The starting design was an antibody Fv modelled against the strands of a sporulation protein from Bacillaceae, or possibly one domain of it.

Target sequence: MLLRKWMSRLGIGAAKIDLVLDSEIYKQGDVINGRYDIYGGTIEQKLKRIESDLVQTLNGKETHILNNCIYTASTVMAEENRAISFKCRLPEQLPLTDEKTTYKFVTKLIFENGTDSLDHDEIRVIPQ

Starting design: VH: QVQLQQWGAGLLKPSETLSLTCAVYGGSINNYFWSWIRQPPGKGLEWIGEIDDSGSTNYNPSLKSRVTMSVDTSKNQFSLKVSSVTAADTAVYFCAREAGLGGAFDVWGKGTTVTVSS VL: QSVLTQPPSASGTPGQRVSISCSGSSSYSGGPFVWWYQQLPGTAPKLLIFSNFNRPSGVPDRFSGSKSGTSASLAISGLRSEDEADYYCAATNSGFSTWVFGTGTKVTVL

Predicted complex (target, then binder):
């Protein structure tokens, strides 16, 4: 399916990822449990790695607080669904969410052909 | 790549305290969970417990009363103590990193043989 | 109290397919995820399969995982002499705070 391969390289019908968390609001120092759901696109795609970072935006400046990466030798088959576990601890002294400070998980599926799929999920950080 | 180096006393008498240390190289101890796992001779793997960089711990309930783990973030190290050892504590002890994304124990130390004299 | 039960041994000749089951109590095997580890003689375990059926980079595609209900399986296709090792499944509770390993399976290549 040559046309479908070209469309996938442009992000059309590409595999997608969605982070499923147990809350939208977390306290400083919380352990976050969840999973990433991966939805296969219209063709099979070879994964190279998955990156998942906690990104803080403070007065418009982005800083990567937590970095997670896993290199995989898996192929996501067309229309396949699979999941990957996710667990992290928020820093004990992480600045709280306010009008100038926000947090999101930014996740990339990086394929061997150099394309990627991106997802982001906001969270709010409150006091212990 | 992240590597784990472990050390500690290998020969103990009954009732002594086992003490092992694991150092993290090529990466930071922060923002991960760290485990100790043991394997008696000819037997399977037994998870002992985990600790994170905040010092928060979870222990195997069957060992909890005798186990203490600690972390020293300035040295990039974490440690295990098992009190009141008996011959049943004879095993190879491994330290391991618990990956948050996708994997449980993705990096392992080479193991330290601990023998408790009978 | 939870135990992940594996057959104590499995064997095959080069090129054959070998499957290893992992089953346990509902408190651990009823969770969403199972991991697999390979332990070559005299070495530390190595992560082989994560989150039921995903391979880390560097693990050959002849290793595959599956899960159905409270039972999981590891399959080794195209069996090779270097696959002679002990294999362990592992699981955790929903909070990822308590880990248990399976009883272990020794795979012999005949």
């Amino acid at each position: 399916m040559l046309l479908r391969k070209w469309m996938s390289r442009l992000g059309i019908g590409a595999a997608k990822i969605d982070l499923v968390l147990d809350s939208e609001i977390y306290k400083q120092g919380d352990v976050i449990n969840g999973r990433y759901d991966i939805y296969g696109g219209t063709i099979e795609q070879k994964l190279k790695r998955i990156e998942s970072d906690l990104v803080q935006t403070l007065n418009g400046k982005e800083t990567h607080i937590l970095n997670n990466c896993i290199y995989t030798a898996s192929t996501v088959m067309a229309e396949e669904n699979r999941a990957i576990s996710f667990k992290c601890r928020l820093p004990e002294q992480l600045p709280l969410t306010d009008e100038k400070t926000t947090y999101k998980f930014v996740t990339k599926l990086i394929f061997e052909n150099g394309t990627d799929s991106l997802d982001h999920d906001e969270i709010r950080v409150i006091p212990q | 790549q992240v590597q784990l180096q472990q050390w500690g006393a290998g020969l103990l008498k009954p009732s002594e305290t086992l003490s092992l240390t694991c150092a993290v190289y090529g990466g930071s101890i922060n923002n991960y969970f760290w485990s100790w796992i043991r394997q008696p001779p000819g037997k399977g793997l037994e998870w002992i417990g985990e600790i994170d960089d905040s010092g928060s711990t979870n222990y195997n309930p069957s060992l909890k009363s005798r186990v203490t783990m600690s972390v020293d973030t300035s040295k990039n190290q974490f440690s295990l103590k098992v009190s009141s050892v008996t011959a049943a504590d004879t095993a190879v002890y491994f330290c391991a990193r618990e990956a948050g994304l996708g994997g449980a124990f993705d990096v392992w130390g080479k193991g330290t043989t601990v023998t408790v004299s009978s | 109290q939870s135990v992940l039960t594996q057959p104590p041994s499995a064997s095959g000749t080069p090129g054959q397919r070998v499957s290893i089951s992992c089953s346990g109590s509902s408190s651990y095997s009823g969770g969403p995820f199972v991991w697999w580890y390979q332990q070559l003689p005299g070495t530390a375990p190595k992560l082989l399969i994560f989150s039921n059926f995903n391979r880390p980079s560097g693990v050959p595609d002849r290793f595959s995982g599956s899960k159905s209900g409270t039972s999981a399986s590891l399959a080794i296709s195209g069996l090779r002499s270097e696959d002679e090792a002990d294999y362990y499944c592992a699981a955790t509770n929903s909070g990822f705070s308590t880990w248990v390993f399976g009883t272990g399976t020794k795979v012999t290549v005949l």

Every structure and outcome here came from computational prediction, and none from an assay. Numbering runs sequentially along each chain, and residues not marked heavy-chain or light-chain belong to the target.

The third heavy-chain loop lay along a target strand, pairing backbone to backbone with Ser85 and Lys87, while heavy-chain Leu101 reached among Tyr36, Ile50 and Ile70. Heavy-chain Glu50 and Glu98 formed salt bridges with the target's Lys87, as heavy-chain Asp52 did with Arg89. The light chain covered Ile84 and the stretch from Tyr71 to Ser74. This design was the first incumbent, the best so far, from which each candidate was made and against which it was judged.

## Candidate 1

Heavy-chain glycine 100 was changed to phenylalanine, light-chain serine 51 to threonine and light-chain phenylalanine 96 to threonine. The glycine and the original phenylalanine had contacted Lys87, and the serine Ile84 and Ser85.

By the model, this candidate was far less likely to bind. It could not be placed reliably on the target, so no contacts explained the loss.

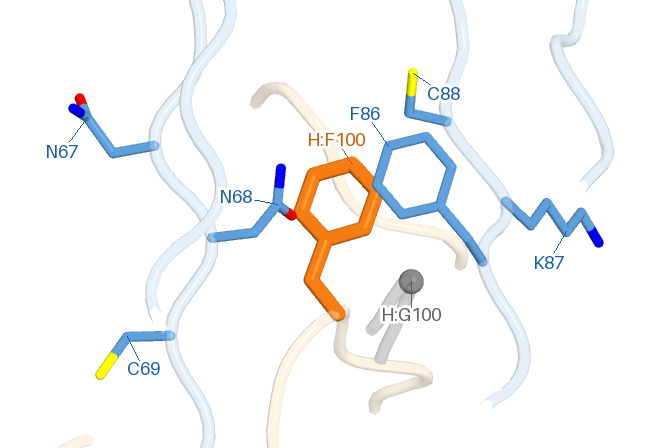
Heavy-chain glycine 100 to phenylalanine, overlaid on the earlier pose near Asn68 and Lys87, with the old residue gray, the new orange and the target's residues blue. Here and below, any dashes link polar atoms that lie close in one sampled model; the text follows the consensus of the predictions, so the two can differ.

## Candidate 2

The only mutation was light-chain proline 56 to leucine. The proline had grazed Tyr71, Thr72 and Ala73.

Predicted binding became far less likely, and no dependable pose emerged. Proline restricts the backbone, so it may have held its loop in shape for its neighbours' hydrogen bonds.

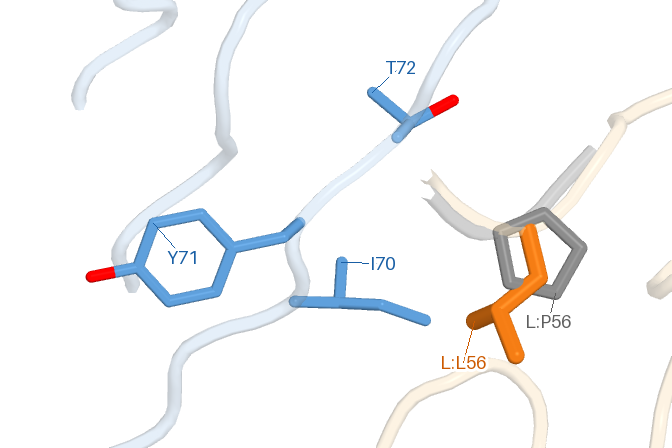
Light-chain proline 56 to leucine, overlaid on the earlier pose beside Ile70, Tyr71 and Thr72.

## Candidate 3

This candidate combined heavy-chain glycine 100 to asparagine, heavy-chain leucine 101 to isoleucine and light-chain phenylalanine 53 to asparagine. The glycine had paired with Lys87, the leucine had occupied the Tyr36 patch, and the phenylalanine had brushed Arg82.

The model rated it far more likely to bind, and it became the incumbent. Heavy-chain Asn100 kept the backbone pairing and added a hydrogen bond to Asn68, heavy-chain Ile101 extended the packing to Phe86, and light-chain Asn53 hydrogen-bonded to Arg82. Amides facing polar partners and a better hydrophobic fit could each have contributed.

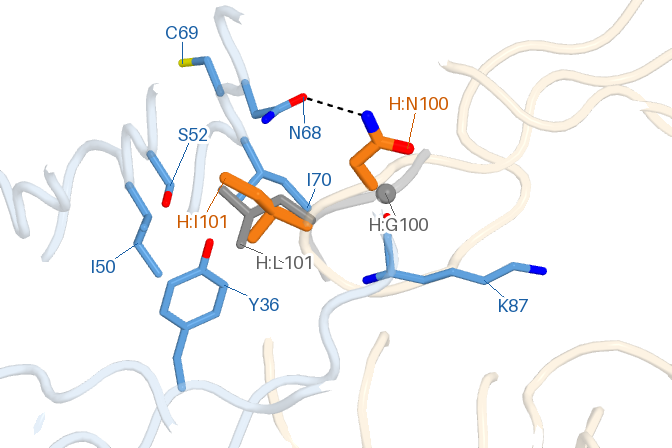
Heavy-chain leucine 101 to isoleucine and glycine 100 to asparagine, with the target's Tyr36, Ile50, Asn68 and Lys87.

## Candidate 4

Heavy-chain asparagine 100, which had touched Asn68 and Lys87, was returned to glycine.

The result was less likely to bind, by the model. Only the backbone bond to Lys87 remained at that position. This lone reversal showed that the asparagine mattered to the prediction, probably by linking neighbouring target strands, and the incumbent kept it.

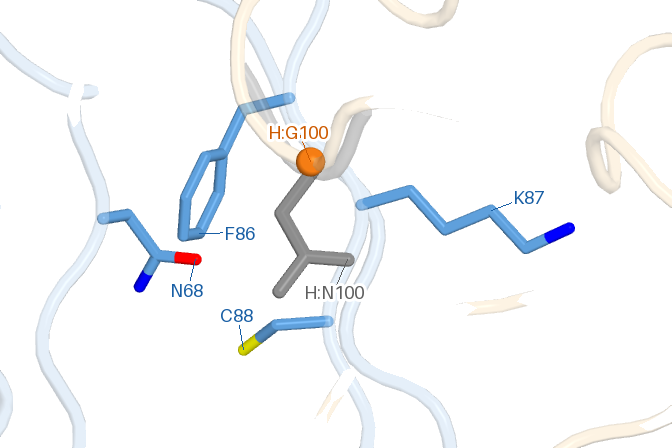
Heavy-chain asparagine 100 to glycine beside Asn68, Phe86, Lys87 and Cys88.

## Candidate 5

Heavy-chain glycine 103, in faint contact with Ser85, was mutated to phenylalanine.

The model judged binding far less likely. The ring lay against Ser85, Phe86 and Lys87, while light-chain Arg55 lost its packing with Ala73. These contacts hardly explained so large a drop, though a rigid aromatic ring may have strained the loop.

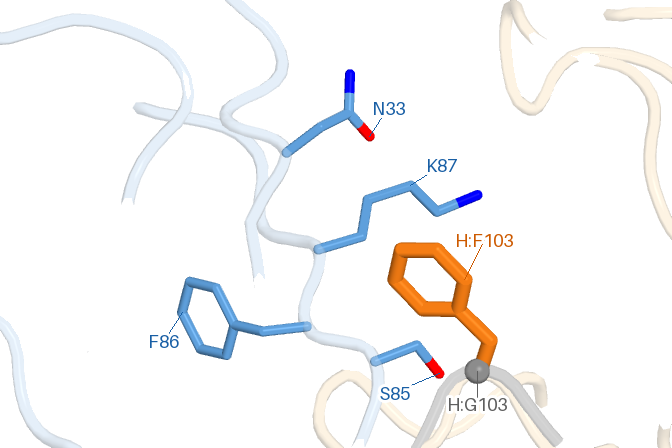
Heavy-chain glycine 103 to phenylalanine near Asn33, Ser85, Phe86 and Lys87.

## Candidate 6

Light-chain proline 32, which had no lasting contact with the target, was changed to glutamate.

This candidate was predicted to be more likely to bind and replaced the incumbent. The glutamate formed a salt bridge with Arg35, and heavy-chain Phe33 and Asn100 gained packing against the target's Cys88. Placing an acid within reach of a positive charge was the likely benefit.

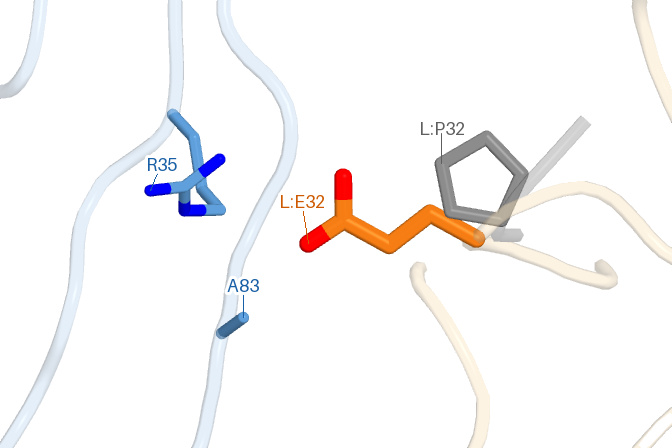
Light-chain proline 32 to glutamate with Arg35 and Ala83.

## Candidate 7

The light-chain mutations were serine 51 to phenylalanine, asparagine 53 to tryptophan and proline 56 to tryptophan. The serine had hydrogen-bonded to Ser85 and the asparagine to Arg82, while the proline had skimmed Tyr71 through Ala73.

By the model, binding was far less likely. The rings made some contact, but those hydrogen bonds vanished, as did the salt bridge to Arg35. Bulk apparently could not replace a close polar fit.

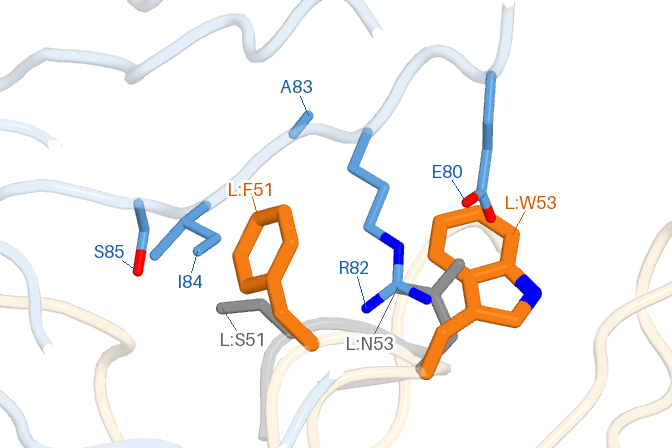
Light-chain serine 51 to phenylalanine and asparagine 53 to tryptophan near the target's Arg82, Ile84 and Ser85.

## Candidate 8

Heavy-chain asparagine 31 went to methionine, heavy-chain glutamate 98 to aspartate and light-chain phenylalanine 96 to leucine. The asparagine had rested on Leu66, the glutamate had bridged to Lys87, and the ring had covered Ser85 and Lys87.

The combination came out less likely to bind in the model. The methionine additionally reached Pro91, but neither the aspartate nor the leucine held a steady contact. The shorter acid probably fell short of Lys87 despite keeping its charge.

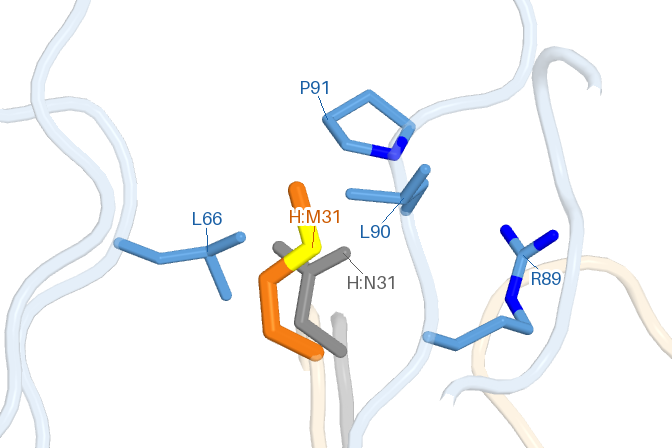
Heavy-chain asparagine 31 to methionine near Leu66, Arg89 and Pro91.

## Candidate 9

Heavy-chain glycine 102 was changed to glutamine, heavy-chain glycine 103 to asparagine and light-chain phenylalanine 33 to tryptophan. All had touched Ser85, and the ring also Arg35, Ala83 and Ile84.

The model found this candidate less likely to bind. The tryptophan kept the same partners, the glutamine reached Ile70 and the asparagine bonded to the Lys87 backbone. However, heavy-chain Asn100 lost packing with Lys87, and heavy-chain Ile101 with Cys69, suggesting that the added side chains displaced their neighbours.

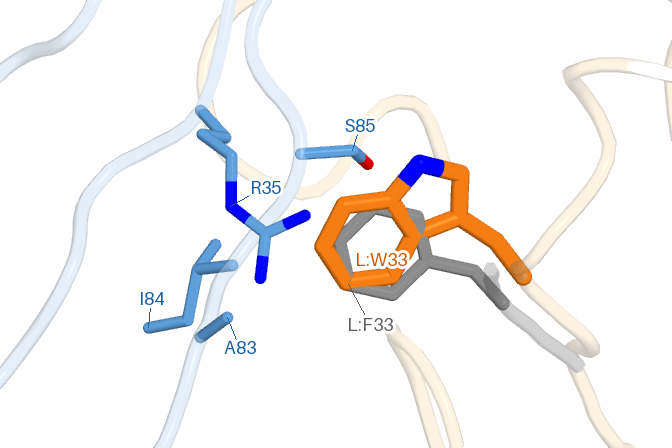
Light-chain phenylalanine 33 to tryptophan against Arg35, Ala83, Ile84 and Ser85.

## Candidate 10

The mutations were heavy-chain alanine 104 to aspartate, light-chain asparagine 53 to glycine and light-chain phenylalanine 96 to glycine. The alanine had lacked a stable partner, the asparagine had bonded to Arg82, and the ring had lain over Ser85 and Lys87.

Binding was less likely, according to the model. The aspartate only grazed Ile70, while the glycines gave up the asparagine's hydrogen bonds and the ring's packing. Either loss could have been responsible, as could a charge beside a hydrophobic residue.

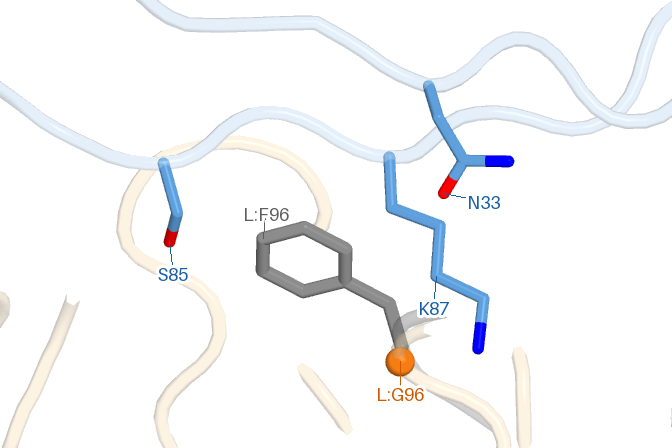
Light-chain phenylalanine 96 to glycine near Asn33, Ser85 and Lys87.

## Candidate 11

Heavy-chain alanine 99 was mutated to asparagine, heavy-chain glycine 103 to leucine and light-chain serine 51 to aspartate. The alanine had made no persistent contact, the glycine had brushed Ser85, and the serine had hydrogen-bonded to it.

More likely to bind by the model, this candidate became the incumbent. Heavy-chain Asn99 bonded to the Cys69 backbone, and light-chain Asp51 kept the serine's bonds while adding packing with Ser85. Heavy-chain Asn31 gained bonds to Asn67 and Asn68, although heavy-chain Asp53 lost a salt bridge to Arg89. Heavy-chain Leu103 covered Ser85 through Lys87, as phenylalanine had. Its smaller side chain may have fitted more easily, but its share was not isolated.

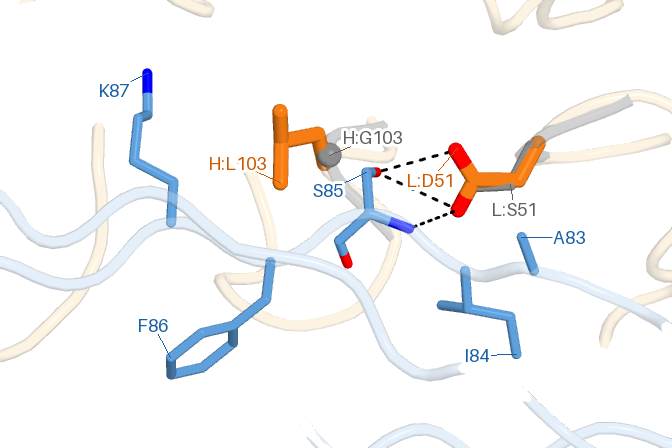
Light-chain serine 51 to aspartate and heavy-chain glycine 103 to leucine along Ala83 through Lys87.

## Candidate 12

Heavy-chain serine 54, in marginal contact with Arg89 and Glu92, was changed to glutamine.

The model considered it about as likely to bind, so the incumbent stayed. The glutamine leaned on Arg89 and Pro91 and bonded to the backbones of Leu90 and Glu92, but heavy-chain Ser56 lost its bond to Arg89. Gains and losses may have cancelled.

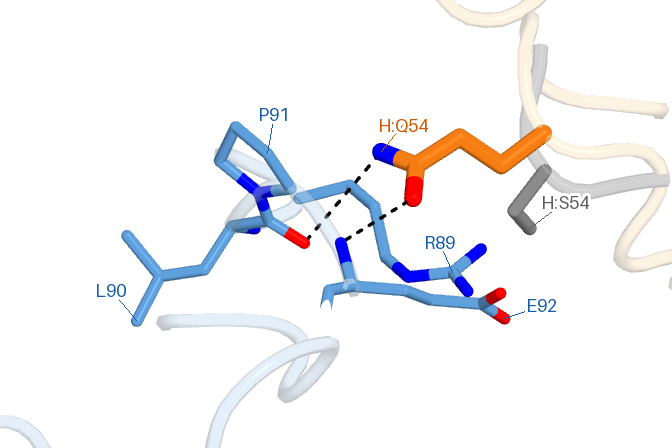
Heavy-chain serine 54 to glutamine beside Arg89 through Glu92.

## Candidate 13

Heavy-chain serine 56 and heavy-chain leucine 103 each went to tryptophan, and light-chain glycine 95 to tyrosine. They had contacted Arg89, Ser85 through Lys87, and Asn33, respectively.

This made binding less likely in the model. Both tryptophans found packing, but the serine's hydrogen bond was gone, the tyrosine had no steady partner, and light-chain Phe96 came away from Asn33 and Ser85. Crowding was a plausible cause.

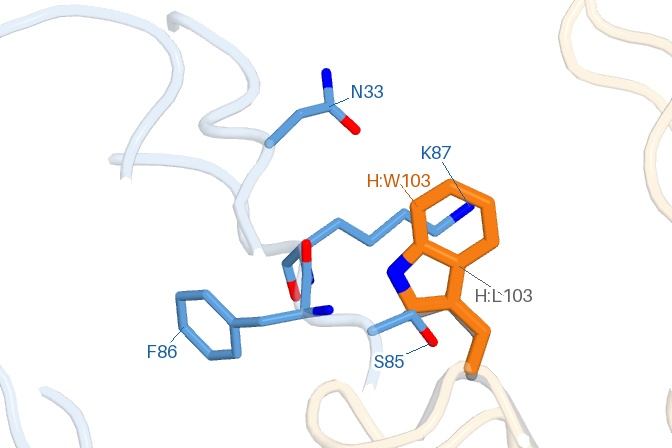
Heavy-chain leucine 103 to tryptophan near Asn33, Ser85, Phe86 and Lys87.

## Candidate 14

This candidate carried heavy-chain glutamate 50 to leucine, heavy-chain aspartate 52 to glutamate and light-chain asparagine 54 to leucine. The acids had bridged to Lys87 and Arg89, respectively, and the asparagine had bonded to Arg82 and Ala83.

It was far less likely to bind, by the model. All those polar links disappeared, and the longer glutamate met Pro91 and Glu92 instead. Lost charge pairing probably contributed, since leucine cannot supply it.

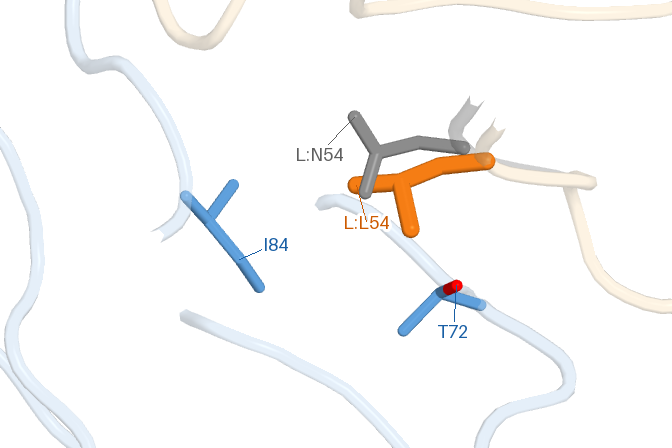
Light-chain asparagine 54 to leucine near Thr72 and Ile84, with the old binder overlaid on the new pose.

## Candidate 15

Heavy-chain isoleucine 101 was changed to asparagine, light-chain aspartate 51 to serine and light-chain phenylalanine 96 to isoleucine. The old residues had touched the Tyr36 patch, Ile84 and Ser85, and the surface spanning Asn33, Ser85 and Lys87, respectively.

The model ranked it less likely to bind. The asparagine hydrogen-bonded within the patch but no longer packed against Ile50 or Phe86. The serine kept the Ser85 bonds, and light-chain Ile96 lost steady contact. New hydrogen bonds seemingly did not repay the lost hydrophobic packing.

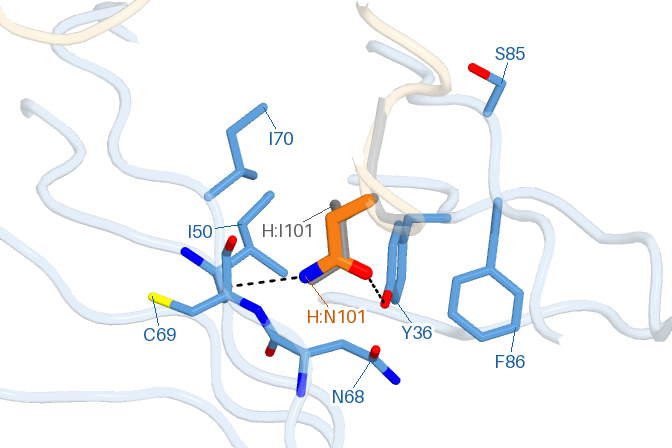
Heavy-chain isoleucine 101 to asparagine among Tyr36, Ile50, Ile70 and Phe86.

## Candidate 16

Heavy-chain serine 56 went to glycine, light-chain aspartate 51 to asparagine and light-chain arginine 55 to lysine. They had hydrogen-bonded to Arg89, Ser85, and Thr72 through Ser74, respectively.

The predicted likelihood of binding was essentially unchanged, and the incumbent remained. The glycine lost the Arg89 bond, but the asparagine preserved the aspartate's contacts and the lysine kept the bonds made by its own backbone. This suggested that light-chain position 51 relied more on hydrogen bonding than on charge.

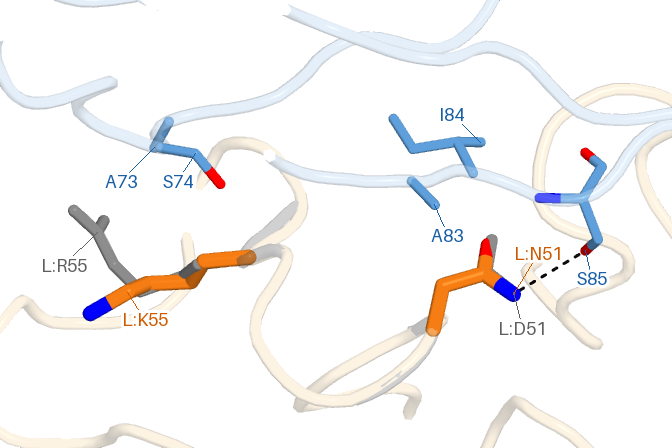
Light-chain aspartate 51 to asparagine and arginine 55 to lysine near the target's Ala73, Ser74, Ile84 and Ser85.

## The resulting design

Candidate 11 was the overall best, far more likely to bind than the start by the model. It carried the mutations of candidates 3, 6 and 11.

Final design: VH: QVQLQQWGAGLLKPSETLSLTCAVYGGSINNYFWSWIRQPPGKGLEWIGEIDDSGSTNYNPSLKSRVTMSVDTSKNQFSLKVSSVTAADTAVYFCARENNIGLAFDVWGKGTTVTVSS VL: QSVLTQPPSASGTPGQRVSISCSGSSSYSGGEFVWWYQQLPGTAPKLLIFDNNNRPSGVPDRFSGSKSGTSASLAISGLRSEDEADYYCAATNSGFSTWVFGTGTKVTVL

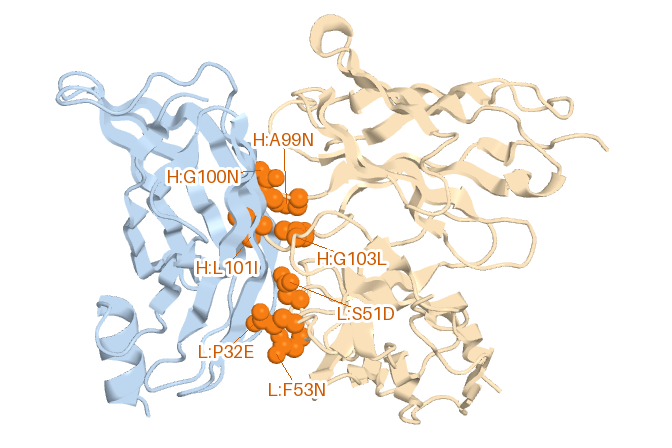
The whole final complex, with the target pale blue, the binder pale orange and side chains that differ from the start as orange spheres.

The predictions favored a heavy-chain loop paired with the backbone of Ser85 and Lys87. Within that loop they preferred asparagine at 100, a branched hydrophobic residue at 101 and glycine at 102, while asparagine at 99 and leucine at 103 were supported only in combination. Around it, they favored acids facing the target's positive charges: heavy-chain Glu50 and Glu98 for Lys87, heavy-chain Asp52 for Arg89 and light-chain Glu32 for Arg35.

On the light chain, they favored compact hydrogen-bonding residues at 51, 53 and 54, proline at 56 and phenylalanine at 96. They disfavored designs that put aromatic rings at heavy-chain 100 or 103, crowded the second light-chain loop, made heavy-chain 101 polar, or removed or resized the acids facing Lys87 and Arg89, although most of those mutations were tested only alongside others.